Interviewer: An arginine near the end of the chain, with a charged tip and a long stem to pack against, marks this site on a hemerythrin domain-containing protein from Betaproteobacteria.

The target reads: MRPLLQPVAPSIDDPIELLQACHDKVRRFAGLTLRLRAHLAERGPDAEAQEAARSILRYFDMAAPLHHDDEDRDLFPALRSLAQPELTNCIDELQAQHESLGHLWQALRPWLSATAEGQACPPPAEVDEFAVAYPAHAAREEAEIYPAAAQLSAAQLRQISDAMVRRRTPD

The starting minibinder reads: GLSEEQKKKLREQLEDLYKELKKEYKEDEELKKFTKEELKKKFPVYVFESPPVFKVVEKNPDGQKIFEEMQDKAADELLKLGQ

A model of the two together, with the target as the first chain:
């Protein structure tokens, strides 16, 4: 059998490995919201704070929704086809968490937008919940969902990889 | 294929993404523990999460070659940074 996935470019020869690697950035940017809050309390919205806010906005406005779509539209339906009730229940909970994380993000977004423009804005209380919930969500996927991908066929994994590519290369 | 102007623009875009990656990983206390092969896997995430750059790389063999050159360079530089 050929390698599970042929390299496209960038190297997307294992879609599960790529999804796991994206979680490194999720954790870093979620943690950056806390560091930004501490920085703002001490130094105000200087150039460093503005750059951090723009980076956080860019990540959660663009990259994070694509990552959730990769899971919601491709990975999770493939895993549901395994017809394992415990896995399916876990997927249901994680998909609901994508919604609640989106609500938390919308609560943070005005604060970050103001900060990116150099404006003082009190951080919303949701910063603490956001910074805890996102890494916890990613960790649960890594522990309870991604290992089940070993049960998917090569064709299913290729289908997921192709969808991830198409999502980022619309005609 | 890509024109020389398009190749230059792509290299600049990839360099910007590498600067992002370097900024994030230079603060990683575990950086020195990664092998070159593990470091090579970090850069694709940044390109994948930038749809305009990813599209050029994915659709053009010239773009794939430029990406692979930058991927290898990024891994080497991160490896040195961790030492």
């Amino acid at each position: 059998m050929r390698p599970l996935l042929q390299p496209v470019a960038p190297s997307i020869d294992d879609p599960i490995e790529l999804l796991q690697a994206c979680h490194d950035k999720v954790r870093r940017f979620a943690g950056l919201t806390l560091r930004l809050r501490a920085h703002l309390a001490e130094r105000g919205p200087d150039a460093e704070a503005q750059e951090a806010a723009r980076s956080i906005l860019r990540y959660f406005d663009m990259a994070a929704p694509l990552h959730h779509d990769d899971e919601d539209r491709d990975l999770f339906p493939a895993l549901r086809s395994l017809a394992q009730p415990e896995l399916t229940n876990c997927i249901d909970e994680l998909q609901a968490q994508h919604e609640s994380l989106g609500h938390l993000w919308q609560a943070l977004r005005p604060w970050l937008s103001a900060t990116a423009e150099g404006q003082a804005c009190p951080p919303p209380a949701e910063v603490d919940e956001f910074a805890v919930a996102y890494p916890a969500h990613a960790a649960r996927e890594e522990a309870e969902i991604y290992p089940a991908a070993a049960q998917l066929s090569a064709a299913q994994l290729r289908q997921i990889s192709d969808a991830m590519v198409r999502r980022r290369t619309p005609d | 294929g890509l024109s020389e102007e398009q190749k230059k623009k792509l290299r600049e875009q990839l360099e910007d993404l590498y600067k992002e990656l370097k900024k994030e990983y230079k603060e990683d206390e575990e950086l020195k523990k990664f092998t070159k092969e593990e470091l090579k896997k970090k850069f694709p995430v940044y390109v994948f999460e930038s749809p305009p750059v990813f599209k050029v790389v994915e659709k053009n063999p010239d773009g794939q070659k430029i990406f692979e050159e930058m991927q290898d360079k990024a891994a080497d530089e991160l490896l040195k940074l961790g030492q």

Designer: That arginine is the target's R168. Every structure and binding outcome here is computed rather than measured.

Interviewer: In binder helix 4, F54 touches target P10, V165, R168 and T169, K55 meets T169 and P170, and V57 meets A9. Is F54W+K55L+V57S going to bind worse?

Designer: Yes, far worse in the prediction, with no reliable placement. Lost fit against the target's terminal loops is plausible, but no single substitution can be blamed.

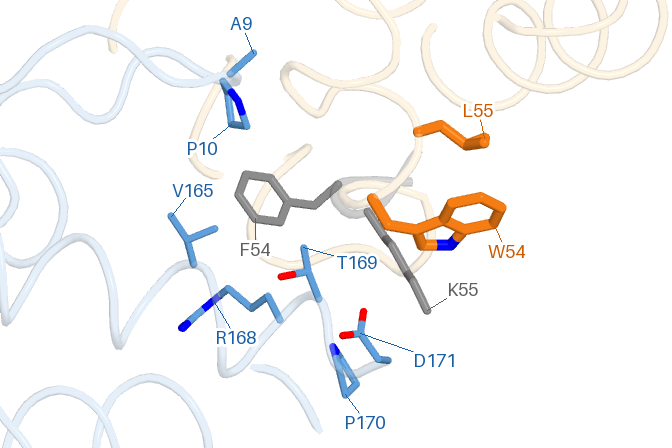
F54W and K55L overlaid on the earlier pose near target P10, R168 and T169, with old side chains gray, new ones orange and target residues blue. Only one of the repeated predictions is pictured each time, with dashes for its possible hydrogen bonds; the description keeps to bonds found in a majority of the models.

Interviewer: Binder Y46, in helix 3, rests on target K25, while K55 hydrogen-bonds to the target's P170 backbone. Does Y46D+K55Y strengthen binding?

Designer: No, predicted binding weakens sharply, and the pose becomes uncertain. Losing either contact could be responsible.

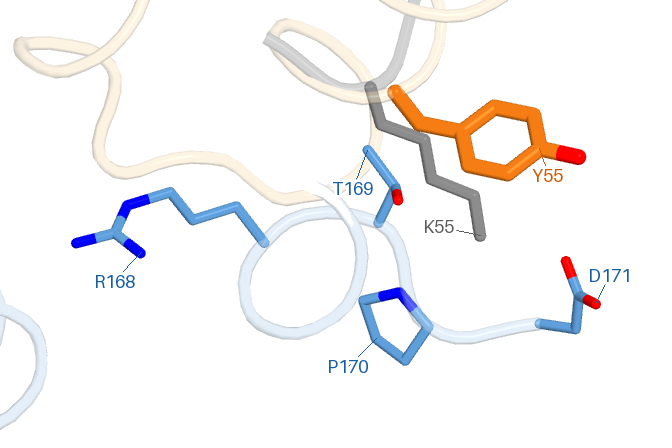
K55Y overlaid on the earlier pose near target T169 and P170.

Interviewer: Binder E49 pairs with target K25, while F54 and V57 cover target P10 and A9. Should I expect E49D+F54Y+V57I to change binding?

Designer: Expect it to stay intact. D49 keeps the salt bridge, Y54 hydrogen-bonds to target P10's backbone, and I57 touches that proline, suggesting these similar side chains can stand in. The start remains the incumbent, our best so far.

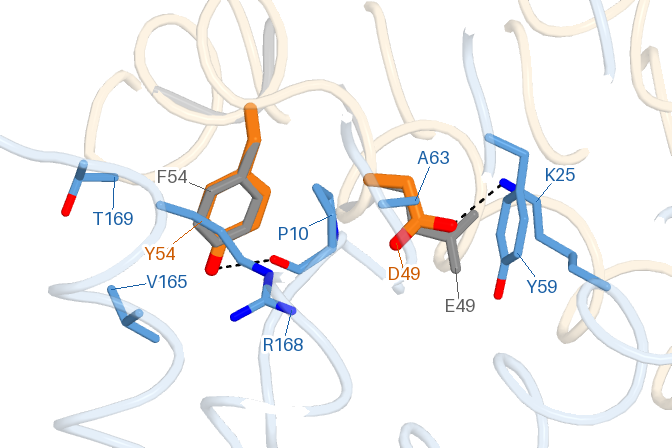
F54Y and E49D with target P10, K25 and R168.

Interviewer: Binder E29, in helix 2, and F34, in a loop, make no lasting target contact. Will E29P+F34A bind worse?

Designer: No, it is predicted to bind far better and becomes the incumbent. Neither new residue engages the target, though binder E27 replaces D28 as partner to target R28. The contacts don't explain so large a gain.

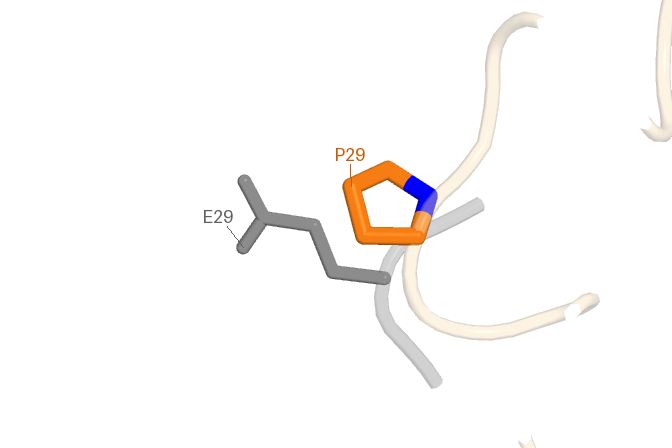
E29P, with no target residue close enough to draw.

Interviewer: Binder F48 nestles against target L18, M164 and R168, and K55 still holds target T169 and P170. Does F48R+K55E beat the incumbent?

Designer: No, modelled binding weakens greatly. R48 puts positive charge beside target R168, and E55 loses the backbone hydrogen bond. Both probably hurt.

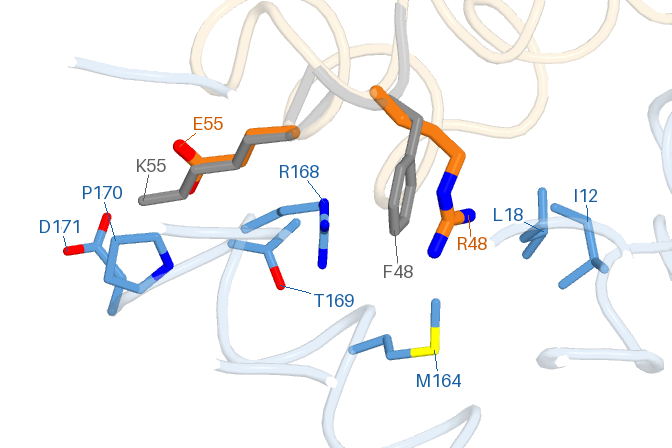
F48R and K55E with target L18, R168 and P170.

Interviewer: Along with that same F48, take binder E58, touching target V8, V165 and T169, and F67, grazing A9. Does F48E+E58F+F67Y leave binding intact?

Designer: It changes the prediction much for the worse, leaving no trustworthy pose. Burying charge at binder position 48 is one suspect.

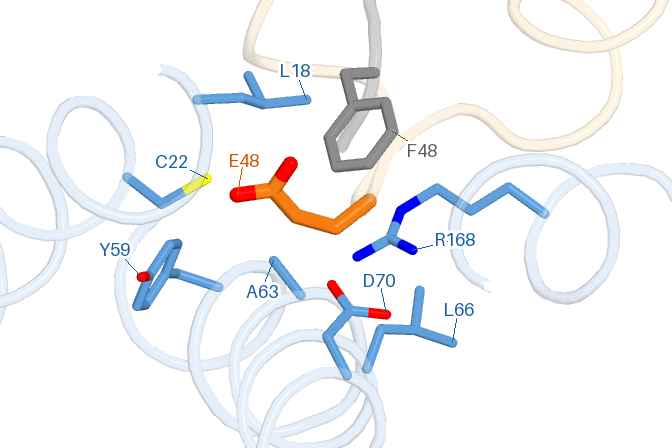
F48E overlaid on the earlier pose near target L18, L66 and R168.

Interviewer: Binder P51 lies against target M62, L66 and R168, and E58 hydrogen-bonds to the target's V8 backbone. Is P51W+E58V going to bind worse?

Designer: Yes, far worse, as computed. W51 keeps target L66 and R168, V58 moves to target P10, and binder F48 loses its backbone hydrogen bond. Tryptophan may be too bulky there.

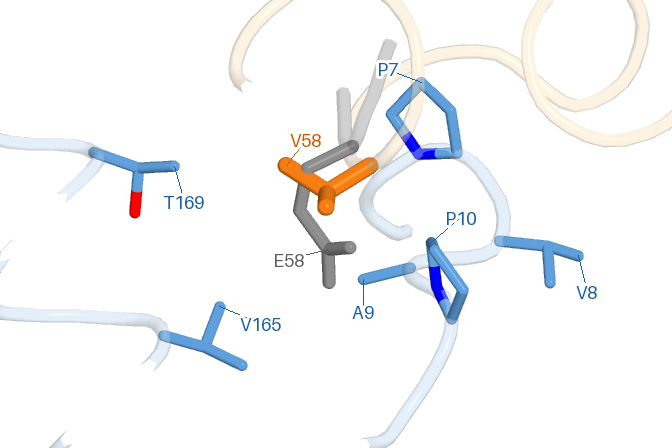
E58V with target V8, P10 and T169.

Interviewer: Binder E49 touches target C22 and A63 besides pairing with K25, while E58 and Q64 meet target V8. Does E49I+E58S+Q64K bring stronger binding?

Designer: Yes, stronger binding is predicted, making this mutant the incumbent. I49 lies against target K25, Y59 and A63, while S58 and K64 only brush the surface. Nonpolar packing may outweigh the lost salt bridge, especially as binder E24 now pairs with K25, but the credit can't be divided.

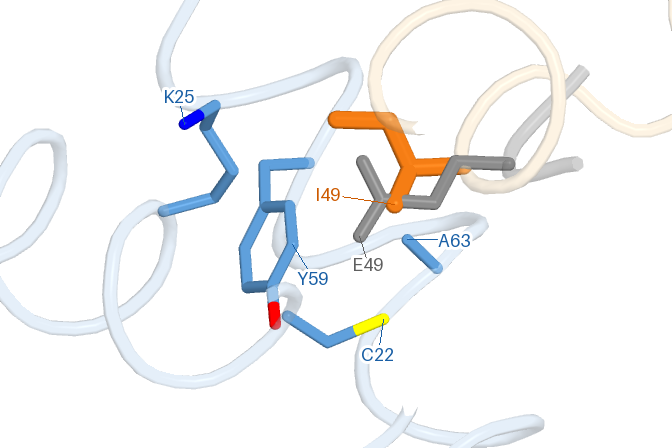
E49I with target K25, Y59 and A63.

Interviewer: Binder P44, in helix 3, sits on target P10. Should I expect P44F to change binding?

Designer: Yes, for the better by prediction, and it becomes the incumbent. F44 spreads across target V8, S11 and I12, so the ring probably covers this loop more fully. Elsewhere, binder K19 and K41 gain salt bridges with target E51 and E17.

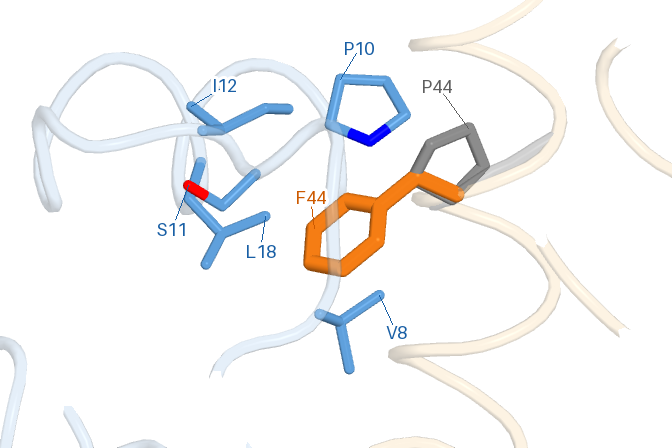
P44F with target V8, S11 and I12.

Interviewer: With F44 on those loop residues, will F44Y bind worse?

Designer: No, about equally in the model, so F44 stays. Tyrosine keeps target S11 and I12, suggesting the ring matters and the hydroxyl adds little.

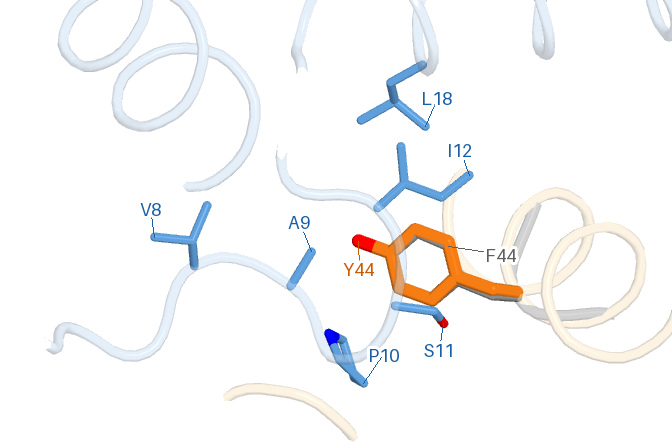
F44Y with target V8, S11 and I12.

Interviewer: Binder E27, in helix 1, bridges to target R28 and R35. Does E27K bind more strongly?

Designer: No, predicted binding falls steeply. K27 finds no stable partner, the pose shifts, and binder E20 leaves target R58 for K25 and R28. The arginines probably repel the lysine.

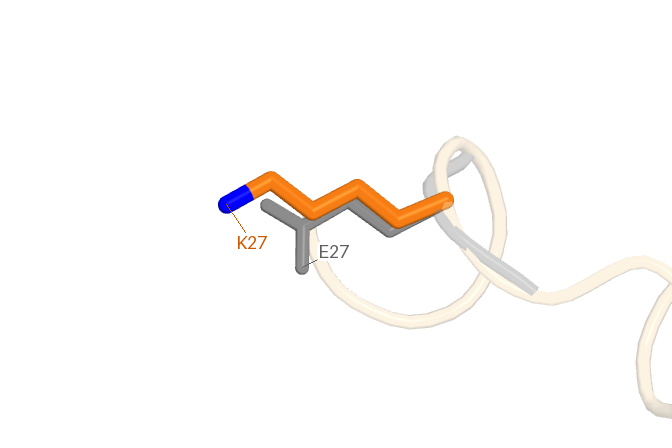
E27K with the old binder overlaid on the new pose and no target residue close enough to draw.

Interviewer: Binder D28, in a loop, has no regular partner, and K64 touches target P7. Will D28E+K64Q preserve binding or change it?

Designer: It preserves predicted binding, and the incumbent stays. E28 skims target R28 and Q64 hydrogen-bonds to the target's L5 backbone. Both positions seem peripheral.

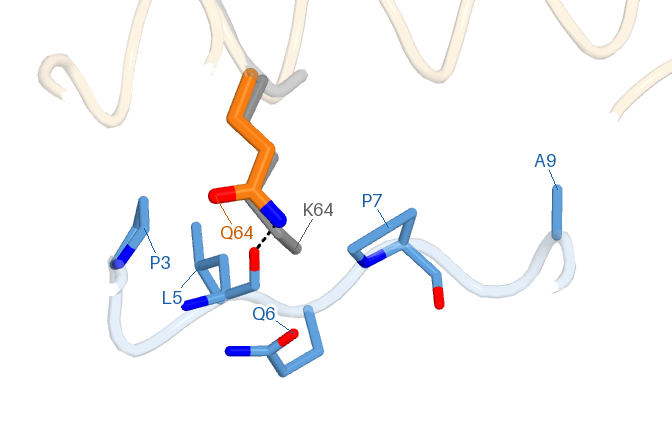
K64Q with target L5 and P7.

Interviewer: Binder F44 covers the target's V8, S11 and I12, P51 its M62, and Q71 its P10. Is F44V+P51E+Q71V going to bind worse?

Designer: Yes, far worse, the prediction says. V44 reaches only target P10, the new glutamate lies on target L66, and V71 loses contact. Reduced loop coverage and charge against a nonpolar patch could both contribute.

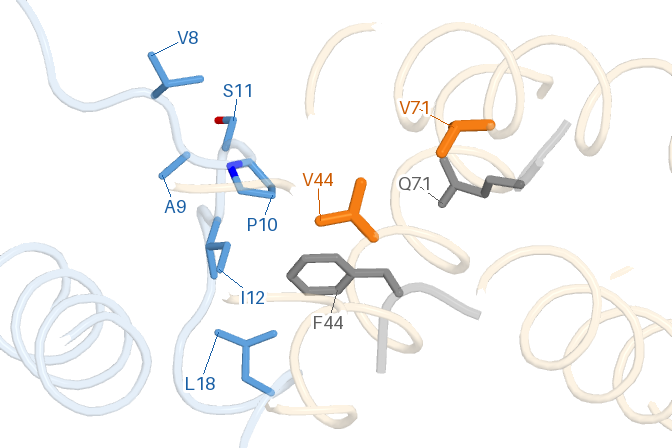
F44V and Q71V with target V8, P10 and I12.

Interviewer: Binder S58 just grazes target Q6 and T169. Does S58Q strengthen binding?

Designer: No, computed binding matches the incumbent, which stays. Q58 reaches target V165 and T169, but extra contact there apparently buys little.

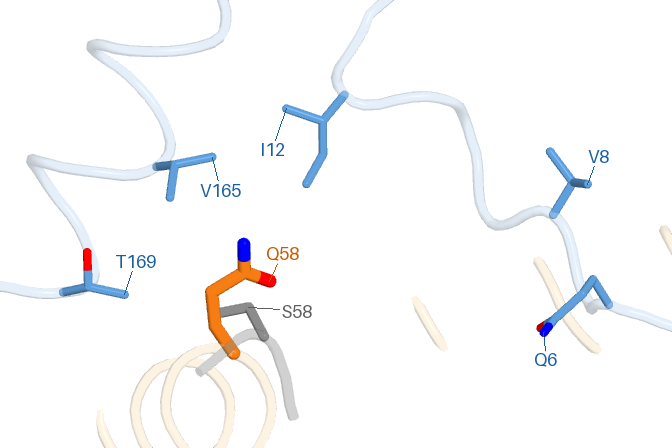
S58Q with target V165 and T169.

Interviewer: Back at binder F44, on target V8, S11 and I12, should I expect F44D to leave binding intact?

Designer: Expect a large change for the worse. D44 hydrogen-bonds to target S11 but gives up the packing. A small charged group seemingly cannot replace the ring.

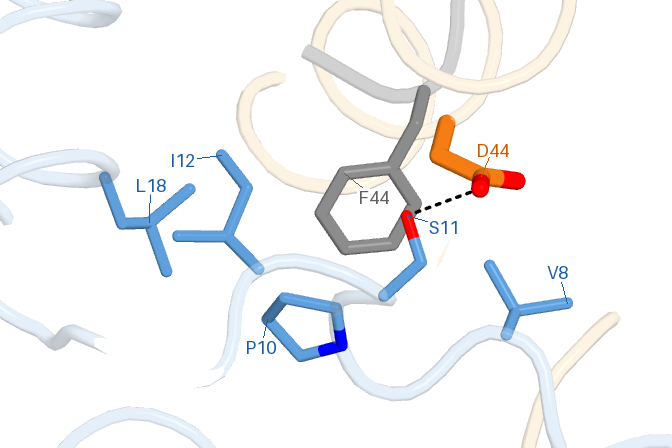
F44D with target V8, S11 and I12.

Interviewer: Binder Y46 now leans on target K25 and F29. Will Y46I bind worse?

Designer: Yes, worse as modelled. I46 keeps K25 but misses F29, and several helix 1 salt bridges disappear. The longer aromatic side chain probably helps seat the binder.

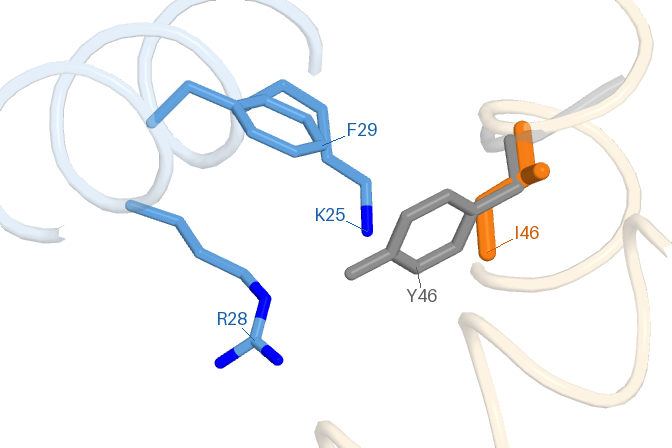
Y46I with target K25, R28 and F29.

Interviewer: Binder K59 hydrogen-bonds to target T169's backbone and pairs with D171. Does K59Q bring stronger binding?

Designer: No, predicted binding matches the incumbent. Q59 merely rests on target T169, so those polar bonds seem dispensable, perhaps because water competes for them.

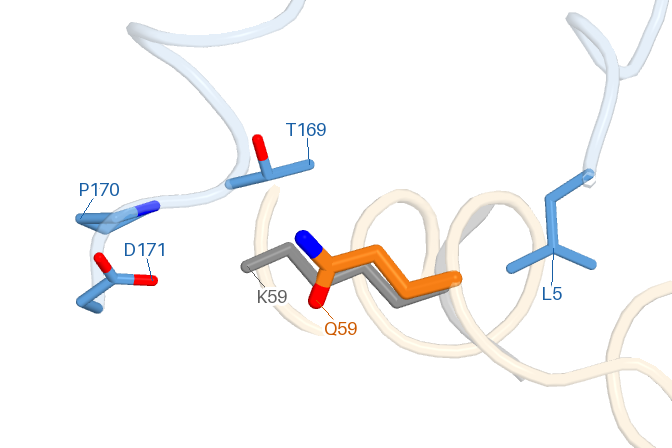
K59Q with target T169 and D171.

Interviewer: Which design comes out best overall?

Designer: The incumbent carrying E29P+F34A+P44F+E49I+E58S+Q64K, predicted to bind far better than the start, with a confidently modelled interface.

Its sequence is: GLSEEQKKKLREQLEDLYKELKKEYKEDPELKKATKEELKKKFFVYVFISPPVFKVVSKNPDGKKIFEEMQDKAADELLKLGQ

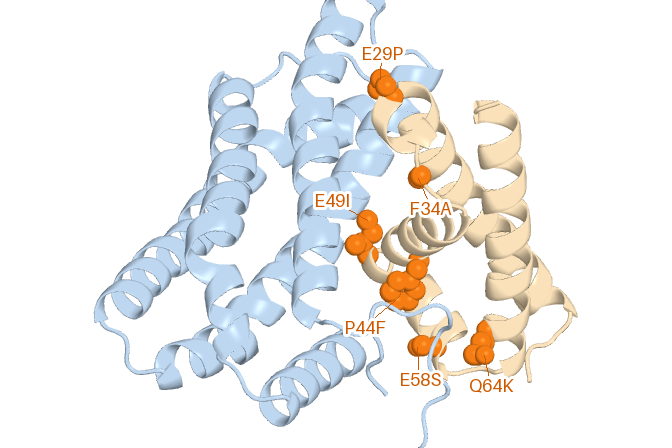
The final complex, with the target pale blue, the binder pale orange and side chains that differ from the start as orange spheres.

Interviewer: What does this target want from a binder?

Designer: The predictions favor a largely nonpolar face on helix 3: an aromatic at 44 over the target's S11 and I12, tyrosine at 46 reaching its F29, phenylalanine at 48 among its L18, M164 and R168, and isoleucine at 49 by its Y59 and A63. In helix 4 they favor keeping P51, F54 and K55, though these, like 48 and 49, change only in combinations. They also favor an acid at binder position 27 facing target R28 and R35, and P29 with A34 away from the interface. They disfavor aspartate at 44, lysine at 27 and isoleucine at 46, and, less certainly, charge at 48 and bulk or charge at 51.